# Editing a nanobody against ribosomal protein bS6

The target was small ribosomal subunit protein bS6 from a Clostridiaceae bacterium: MVMNKYETMYIISPTVDDEQGKALVEKFNNLISEHGELEKVEEWGRKKLAYEVQDQKEGYYVLLYFSANPEFPAELERNFKINENILKYLILNKED

The starting binder was a nanobody (VHH), numbered sequentially along its chain: EVQLVESGGGLVQAGGSLRLSCVASGIYWRNSLYAWYRQPPGNERDWVATIFSSFTEYADSVKGRFTVSRDNAKNTLYLQMNSLEPEDTATYYCWDDDNDIWGQGTLVTVSS

Predicted structure:
């Protein structure tokens, strides 16, 4: 059994209300827990960038640390991509 | 009171390198997004690089040449600038997103 450690961040649209935002955070926490071990969740909160420039997004920033098999990041990425309220995401393999 | 103080600017020839520092004073260093911006003479302030947790991002104009990093023990943010070009001439600012605080800036002049 091969488990790699990952760190991921995603940004929830600033137009999402608190209840919908909480539901999204729970959705991704549950998704990761179903496919691996969710080790830490850090809600960094609402960030406002002084200027909108390349790849910078205003929104609600969430940071997750987890362990999972190497096939899971592709599934996580798919789940981020299909959700209109996820403005941006990054997944880092801590083993690389 | 939270303050950011940049240093390390100066005059450098094209192709050279400089390392800028941004020292945060005050209680709350951790768990914020930090960024470097620059303001070329007579122009608007432009984004350069961002660091939060293990993630870094760079403007296309500086990718491969600049590296942002931090030393949490010293409450210091760094910008390593290599292969400098005259177009990099600007006042460089660090910025703390959570507190909406800017440093006073440090001038970098790149001569041809």
């Amino acid at each position: 059994m091969v488990m790699n450690k990952y760190e991921t961040m995603y940004i929830i649209s600033p137009t999402v209300d608190d209840e919908q935002g909480k539901a999204l955070v729970e959705k991704f926490n549950n998704l990761i827990s179903e496919h691996g071990e969710l080790e830490k969740v850090e809600e960094w909160g609402r960030k406002k960038l002084a200027y909108e420039v390349q790849d910078q997004k205003e929104g609600y920033y969430v940071l997750l640390y987890f362990s999972a098999n190497p096939e899971f990041p592709a599934e996580l990425e798919r789940n981020f991509k299909i959700n209109e309220n996820i403005l941006k995401y990054l997944i880092l393999n801590k083993e690389d | 009171e939270v303050q950011l103080v940049e240093s390390g600017g100066g005059l450098v020839q094209a192709g050279g390198s400089l390392r800028l520092s941004c020292v945060a004073s005050g209680i709350y260093w951790r768990n914020s997004l930090y960024a470097w911006y620059r303001q070329p003479p007579g122009n608007e302030r432009d984004w350069v690089a961002t660091i939060f947790s293990s993630f870094t991002e760079y403007a296309d104009s500086v990718k491969g040449r600049f590296t942002v990093s931090r030393d949490n023990a010293k409450n210091t943010l760094y910008l390593q600038m290599n292969s400098l070009e005259p177009e990099d001439t600007a006042t460089y600012y660090c910025w703390d997103d959570d507190n909406d605080i800017w440093g006073q800036g440090t001038l970098v002049t790149v001569s041809s």

The site spanned several strands of the target, carrying E7, M9, W44, K47, K48, Y61, Y65, K88 and L90, and a loop running through L49, A50 and Y51. The binder's CDR2 lay against the strands, its CDR3 met K47, K48 and the loop, and its framework also touched the loop.

All structures and binding outcomes here are computed predictions, with no affinity measurements behind them. Each candidate carried one edit to the best design so far, called the baseline.

## Candidate 1: F to N at position 52

The binder's F52, in CDR2, packed against target M9, W44 and Y61. Changing it to N seemed, in the prediction, to diminish affinity. No reliable pose emerged, so the new contacts were unknown. A small polar amide was probably a poor substitute for a ring on this hydrophobic patch.

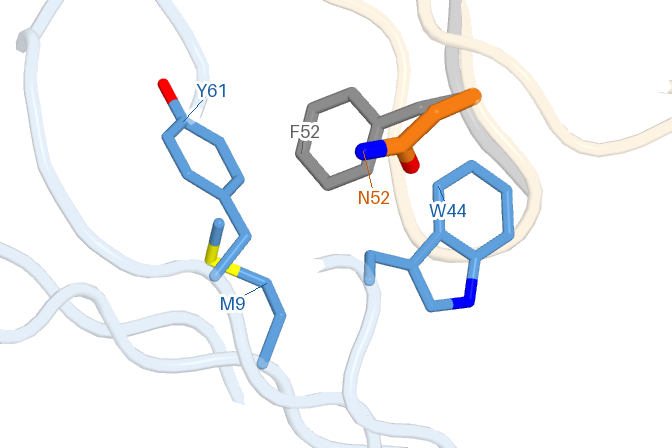
F to N at position 52, overlaid on the earlier pose near M9, W44 and Y61, with the old side chain gray, the new one orange and target residues blue. Each close-up shows one of several predicted models, with close polar atoms joined by dashes; the text counts only contacts that most of the models share.

## Candidate 2: S to D at position 53

S53, also in CDR2, hydrogen-bonded to target E7 and Y65 and rested against W44. For the D variant, the predicted strength of binding shrank. It could not be placed with confidence, but a carboxylate beside E7 would plausibly bring repulsion where the hydroxyl had offered a hydrogen bond.

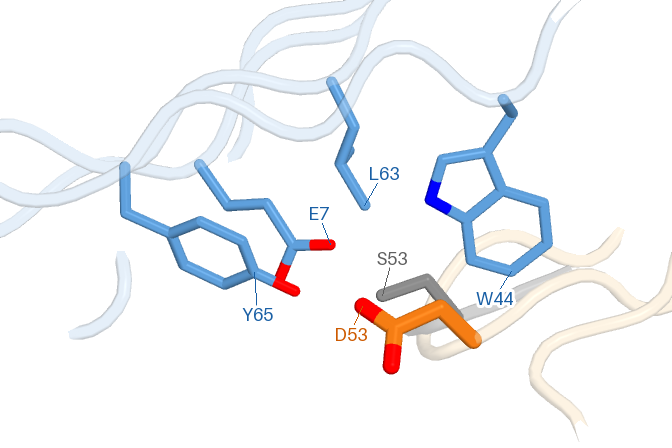
S to D at position 53, overlaid on the earlier pose near target E7, W44, L63 and Y65.

## Candidate 3: S to R at position 54

The next CDR2 residue, S54, hydrogen-bonded to target E7 and K94. Computed affinity after the edit to R stood below that of the baseline. The pose was again uncertain. Arginine may have been too long for a spot that serine had fitted.

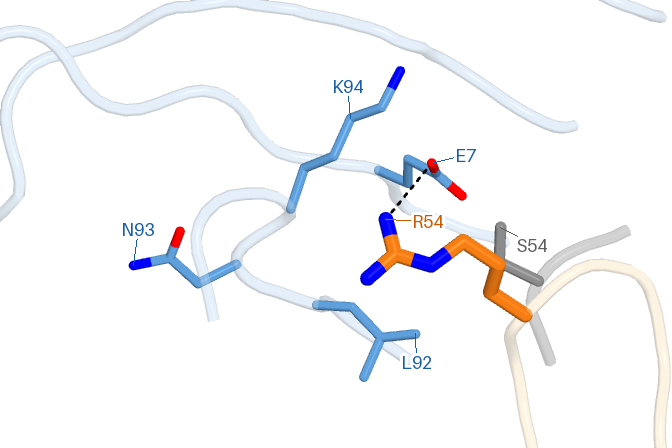
S to R at position 54, with target E7, L92, N93 and K94.

## Candidate 4: D to N at position 97

In CDR3, D97 lay against target K47 and hydrogen-bonded to the backbone of K48. The predicted effect of changing it to N was strongly favorable, and this candidate became the baseline.

N97 kept the same contacts. Elsewhere, binder W47 moved from target V53 onto A50 and Y51, binder E57 gained a hydrogen bond to Y51, and binder W95 left L49. The local contacts did not explain the gain. Possibly the neutral amide was easier to bury, or eased repulsion within a loop that also held D96, D98 and D100.

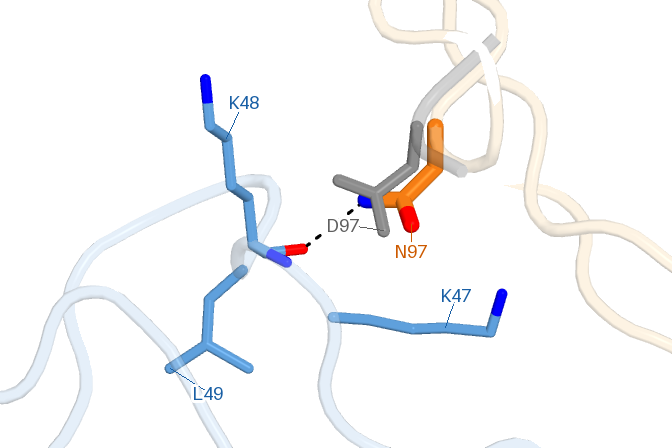
D to N at position 97, with target K47, K48 and L49.

## Candidate 5: S to R at position 54

In the new baseline, S54 hydrogen-bonded only to target E7. With R in its place, predicted affinity decreased relative to the baseline. R54 formed a salt bridge with E7, but it also pressed against the like-charged K94, and binder S53 lost its hydrogen bonds to E7 and Y65. The salt bridge apparently could not pay for these disturbances.

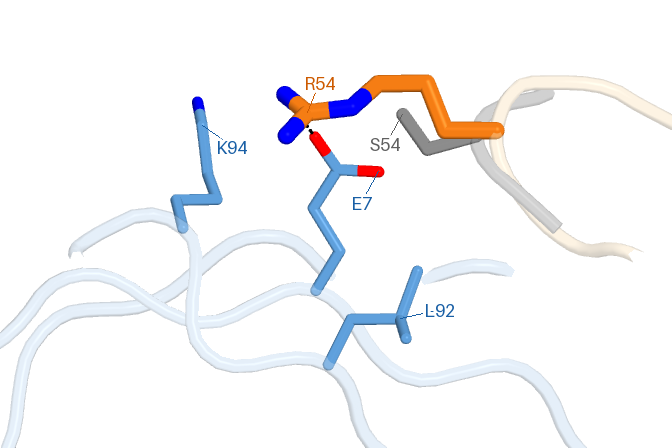
S to R at position 54, with target E7, L92 and K94.

## Candidate 6: T to A at position 50

The binder's T50, in CDR2, only grazed target A50. The binder bearing A here underperformed the baseline in the prediction. The alanine brushed target V53, and its neighbors rearranged. Binder Y37 traded its hydrogen bond to the A50 backbone for one to the E52 backbone and packed against Y51. Binder W47 shifted from A50 to V53, and L33 lost target Y61. Threonine may therefore have mattered by positioning the side chains around it.

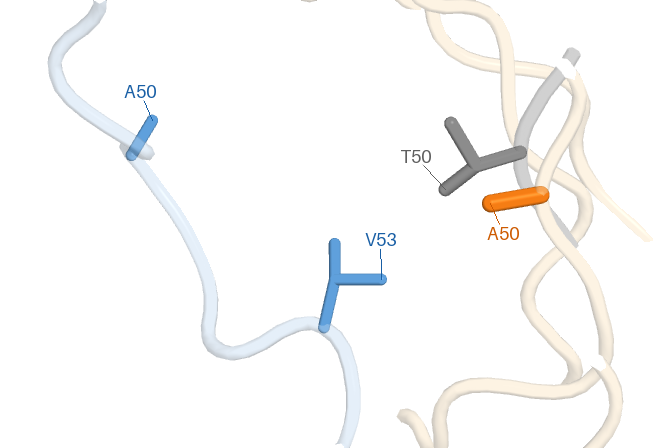
T to A at binder position 50, with target A50 and V53.

## Candidate 7: E to D at position 57

E57, in CDR2, hydrogen-bonded to target Y51 and formed a salt bridge with K88. Shortening it to D appeared to lower the modelled affinity. Both interactions survived, but binder S53 lost its hydrogen bond to Y65. Reaching the same partners with a shorter side chain may have pulled CDR2 slightly out of place.

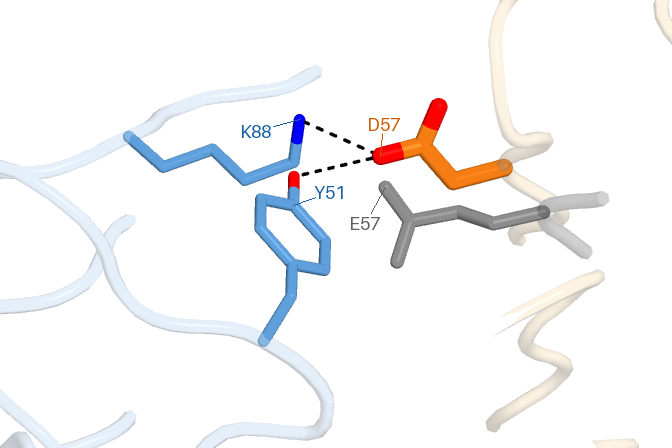
E to D at position 57, with target Y51 and K88.

## Candidate 8: S to G at position 53

S53 still bonded to target E7 and Y65 and lay against W44. For the G variant, computed binding weakened. Glycine made neither hydrogen bond and scarcely reached W44, which suggested that the hydroxyl contributed and that smallness alone was insufficient.

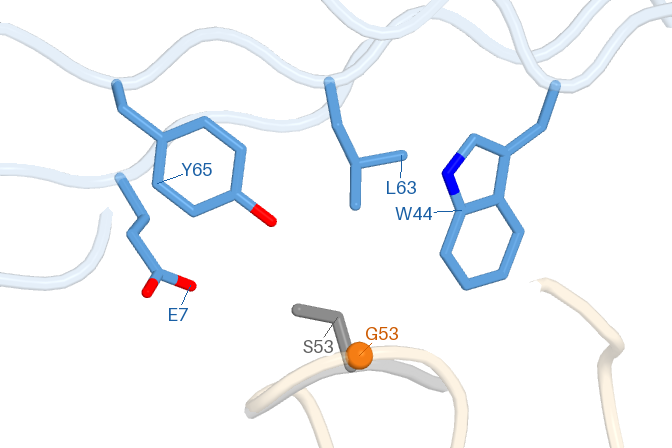
S to G at position 53, with target E7, W44, L63 and Y65.

## Candidate 9: D to W at position 98

D98, in CDR3, formed a salt bridge with target K47. Predicted affinity after the edit to W stood far below that of the baseline. No dependable pose was found. Tryptophan could not supply the charge pairing, and its bulk may have been hard to accommodate.

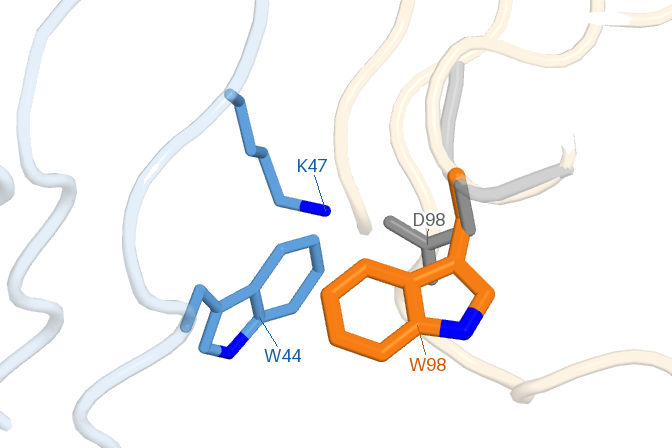
D to W at position 98, overlaid on the earlier pose near target W44 and K47.

## Candidate 10: S to N at position 54

S54 had its hydrogen bond to target E7. The computed effect of changing it to N was unfavorable. N54 kept that bond and packed against E7, while binder S53 lost its bond to Y65. As with arginine, a larger residue here seemed to unsettle its neighbor.

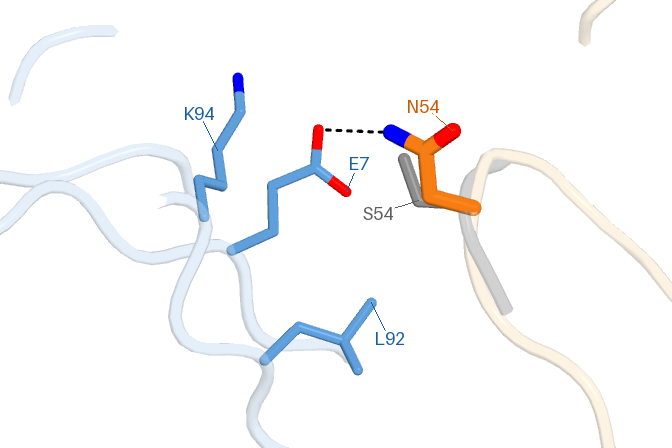
S to N at position 54, with target E7, L92 and K94.

## Candidate 11: D to E at position 98

D98 was paired with target K47. Following the edit to E, predicted affinity increased over the baseline, and the edit was carried forward. E98 made the same salt bridge, so the contacts alone did not account for the gain. The extra methylene may have let the carboxylate meet the lysine with less strain.

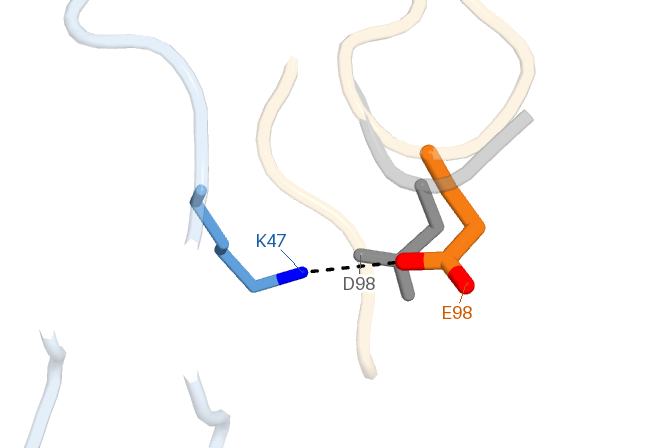
D to E at position 98, with target K47.

## Candidate 12: E to H at position 57

E57 now packed against target L90 as well as bonding to Y51 and K88. The binder bearing H here was predicted to fall far short of the baseline. Its pose was unresolved. Histidine lacked the negative charge that complemented K88, a likely part of the cost.

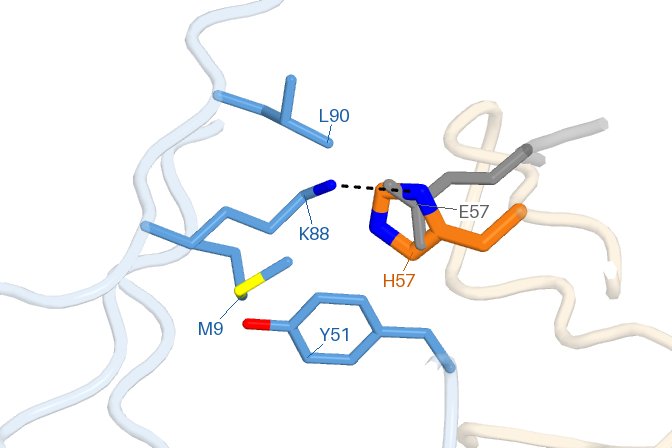
E to H at position 57, with target M9, Y51, K88 and L90.

## Candidate 13: S to I at position 53

In this baseline, S53 hydrogen-bonded to target E7 and touched W44. The edit to I seemed to diminish predicted affinity sharply. I53 packed against W44 and L63, while binder F52 also reached L63 and binder E57 packed against K88. However, the bond to E7 disappeared, as did one between binder S54 and target K94. Extra packing apparently could not make up for placing a nonpolar group beside E7 in place of a hydrogen bond donor.

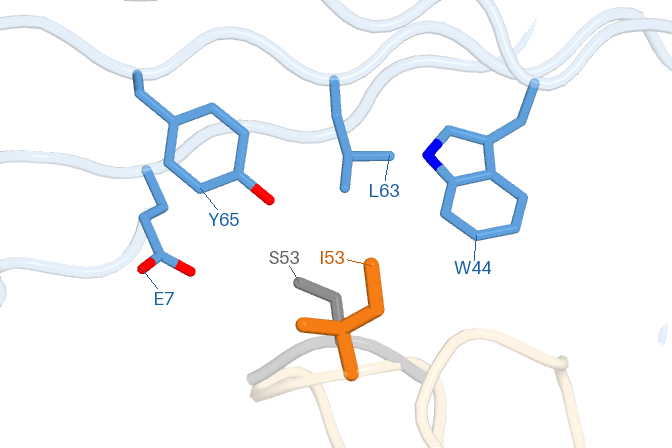
S to I at position 53, with target E7, W44, L63 and Y65.

## Candidate 14: N to D at position 97

N97 rested on target K47 and hydrogen-bonded to the K48 backbone. For the variant restoring D, the predicted strength of binding shrank greatly. D97 retained those contacts, packed against K48 and even added a salt bridge with K47. The contacts thus gave no explanation, but the result agreed with candidate 4: this position appeared to prefer the neutral amide despite the nearby lysines.

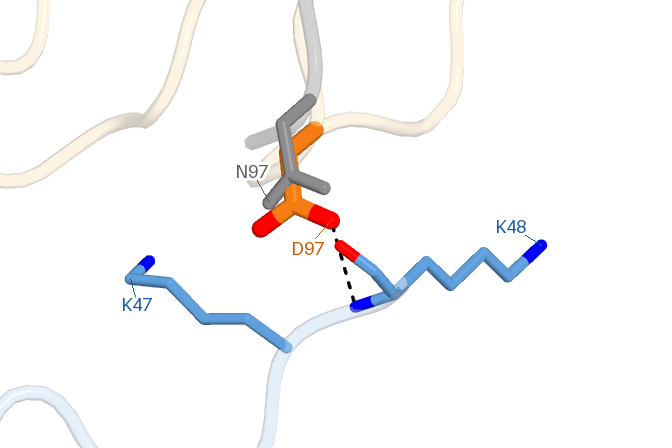
N to D at position 97, with target K47 and K48.

## Candidate 15: D to Q at position 100

D100, in CDR3, packed against target K48 and formed a salt bridge with it. Modelled affinity after the edit to Q stood far below that of the baseline. No trustworthy pose resulted, though loss of the charge pairing was a likely cause. The benefit of an amide at position 97 did not extend to this position.

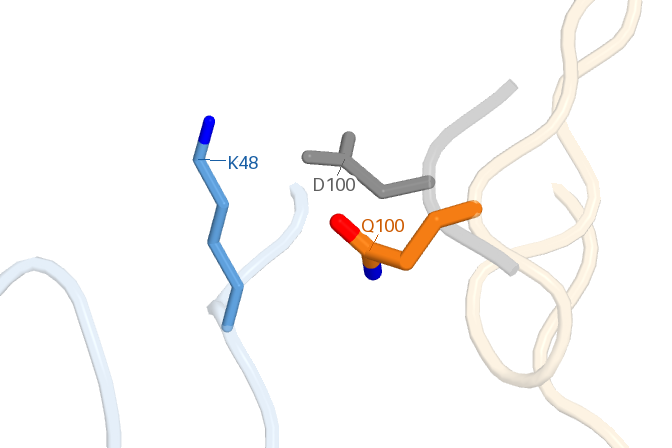
D to Q at position 100, with target K48.

## Candidate 16: E to Y at position 57

E57 engaged target Y51, K88 and L90. The predicted effect of changing it to Y was unfavorable. Y57 packed against the same residues, and binder F55 gained contact with L63 and I91, but the hydrogen bond and salt bridge were gone. Together with the D and H variants, this suggested that both the charge and the reach of glutamate mattered.

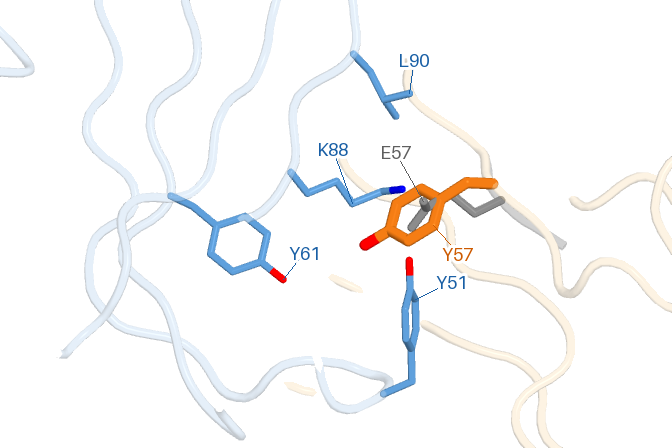
E to Y at position 57, with target Y51, Y61, K88 and L90.

## Candidate 17: S to N at position 32

S32, in CDR1, made only glancing contact with target W44. With N in its place, computed affinity increased, and this candidate became the baseline. N32 touched W44 just as lightly, leaving the gain unexplained by contacts. An effect on the shape of CDR1 was one possibility.

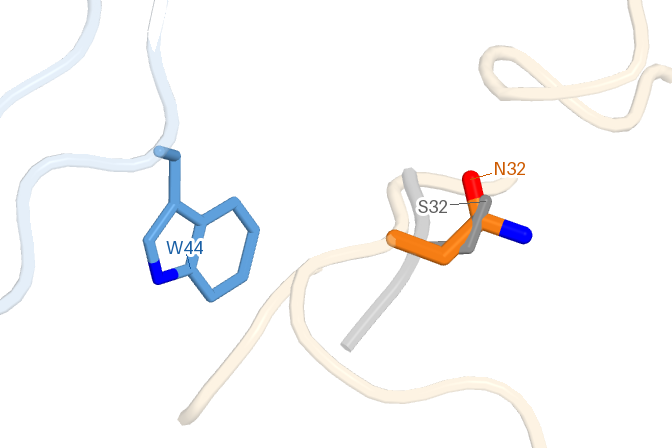
S to N at position 32, with target W44.

## Candidate 18: F to L at position 55

F55, in CDR2, lay across target E7, T8, M9, L90 and L92. The binder bearing L here underperformed the baseline in predicted binding. L55 lost T8 but kept the rest. Binder S54 lost its bond to K94 and gained a backbone hydrogen bond to E7, while binder E57 shifted its packing from L90 to Y51 and K88. The broad aromatic ring probably covered this patch better than leucine could.

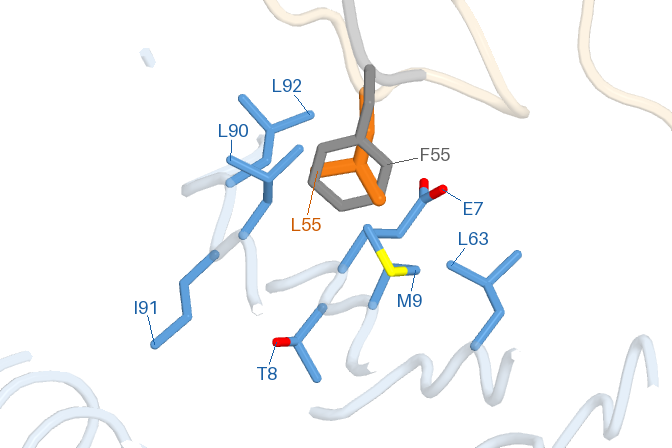
F to L at position 55, with target E7, T8, M9, L63, L90, I91 and L92.

## The final design

The best design was candidate 17, which combined D to N at position 97, D to E at position 98 and S to N at position 32. It was predicted to bind far better than the starting nanobody, and its interface was modelled with confidence.

Its sequence was: EVQLVESGGGLVQAGGSLRLSCVASGIYWRNNLYAWYRQPPGNERDWVATIFSSFTEYADSVKGRFTVSRDNAKNTLYLQMNSLEPEDTATYYCWDNENDIWGQGTLVTVSS

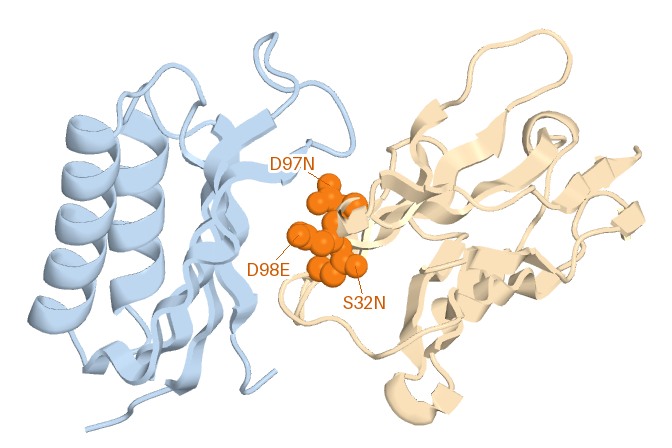
The final complex, with the target pale blue, the binder pale orange and the side chains that differ from the start as orange spheres.

## What this target wants from a binder

In CDR2, the predictions favored aromatic rings on the target's hydrophobic patches: F52 against M9, W44 and Y61, and F55 against M9, L90 and L92. Between them they favored small hydroxyl side chains, with S53 bonding to target E7 and Y65, and S54 to E7 and K94. Glutamate at position 57 suited target Y51 and K88, and threonine was preferred to alanine at position 50.

In CDR3, the predictions favored E98 opposite target K47 and D100 opposite K48, but a neutral N97 against the K48 backbone. In CDR1 they favored N32, for reasons that remained unclear. Binder N31, L33, Y37, W47 and W95 also contacted the target in the final model, but were never varied.

The predictions argued against smaller side chains at positions 52 and 55, larger ones at 53 and 54, glycine at 53, a shorter acid at 57, loss of the negative charge at 57, 98 or 100, and aspartate at 97. Neither an added salt bridge nor added packing was enough by itself to improve predicted binding.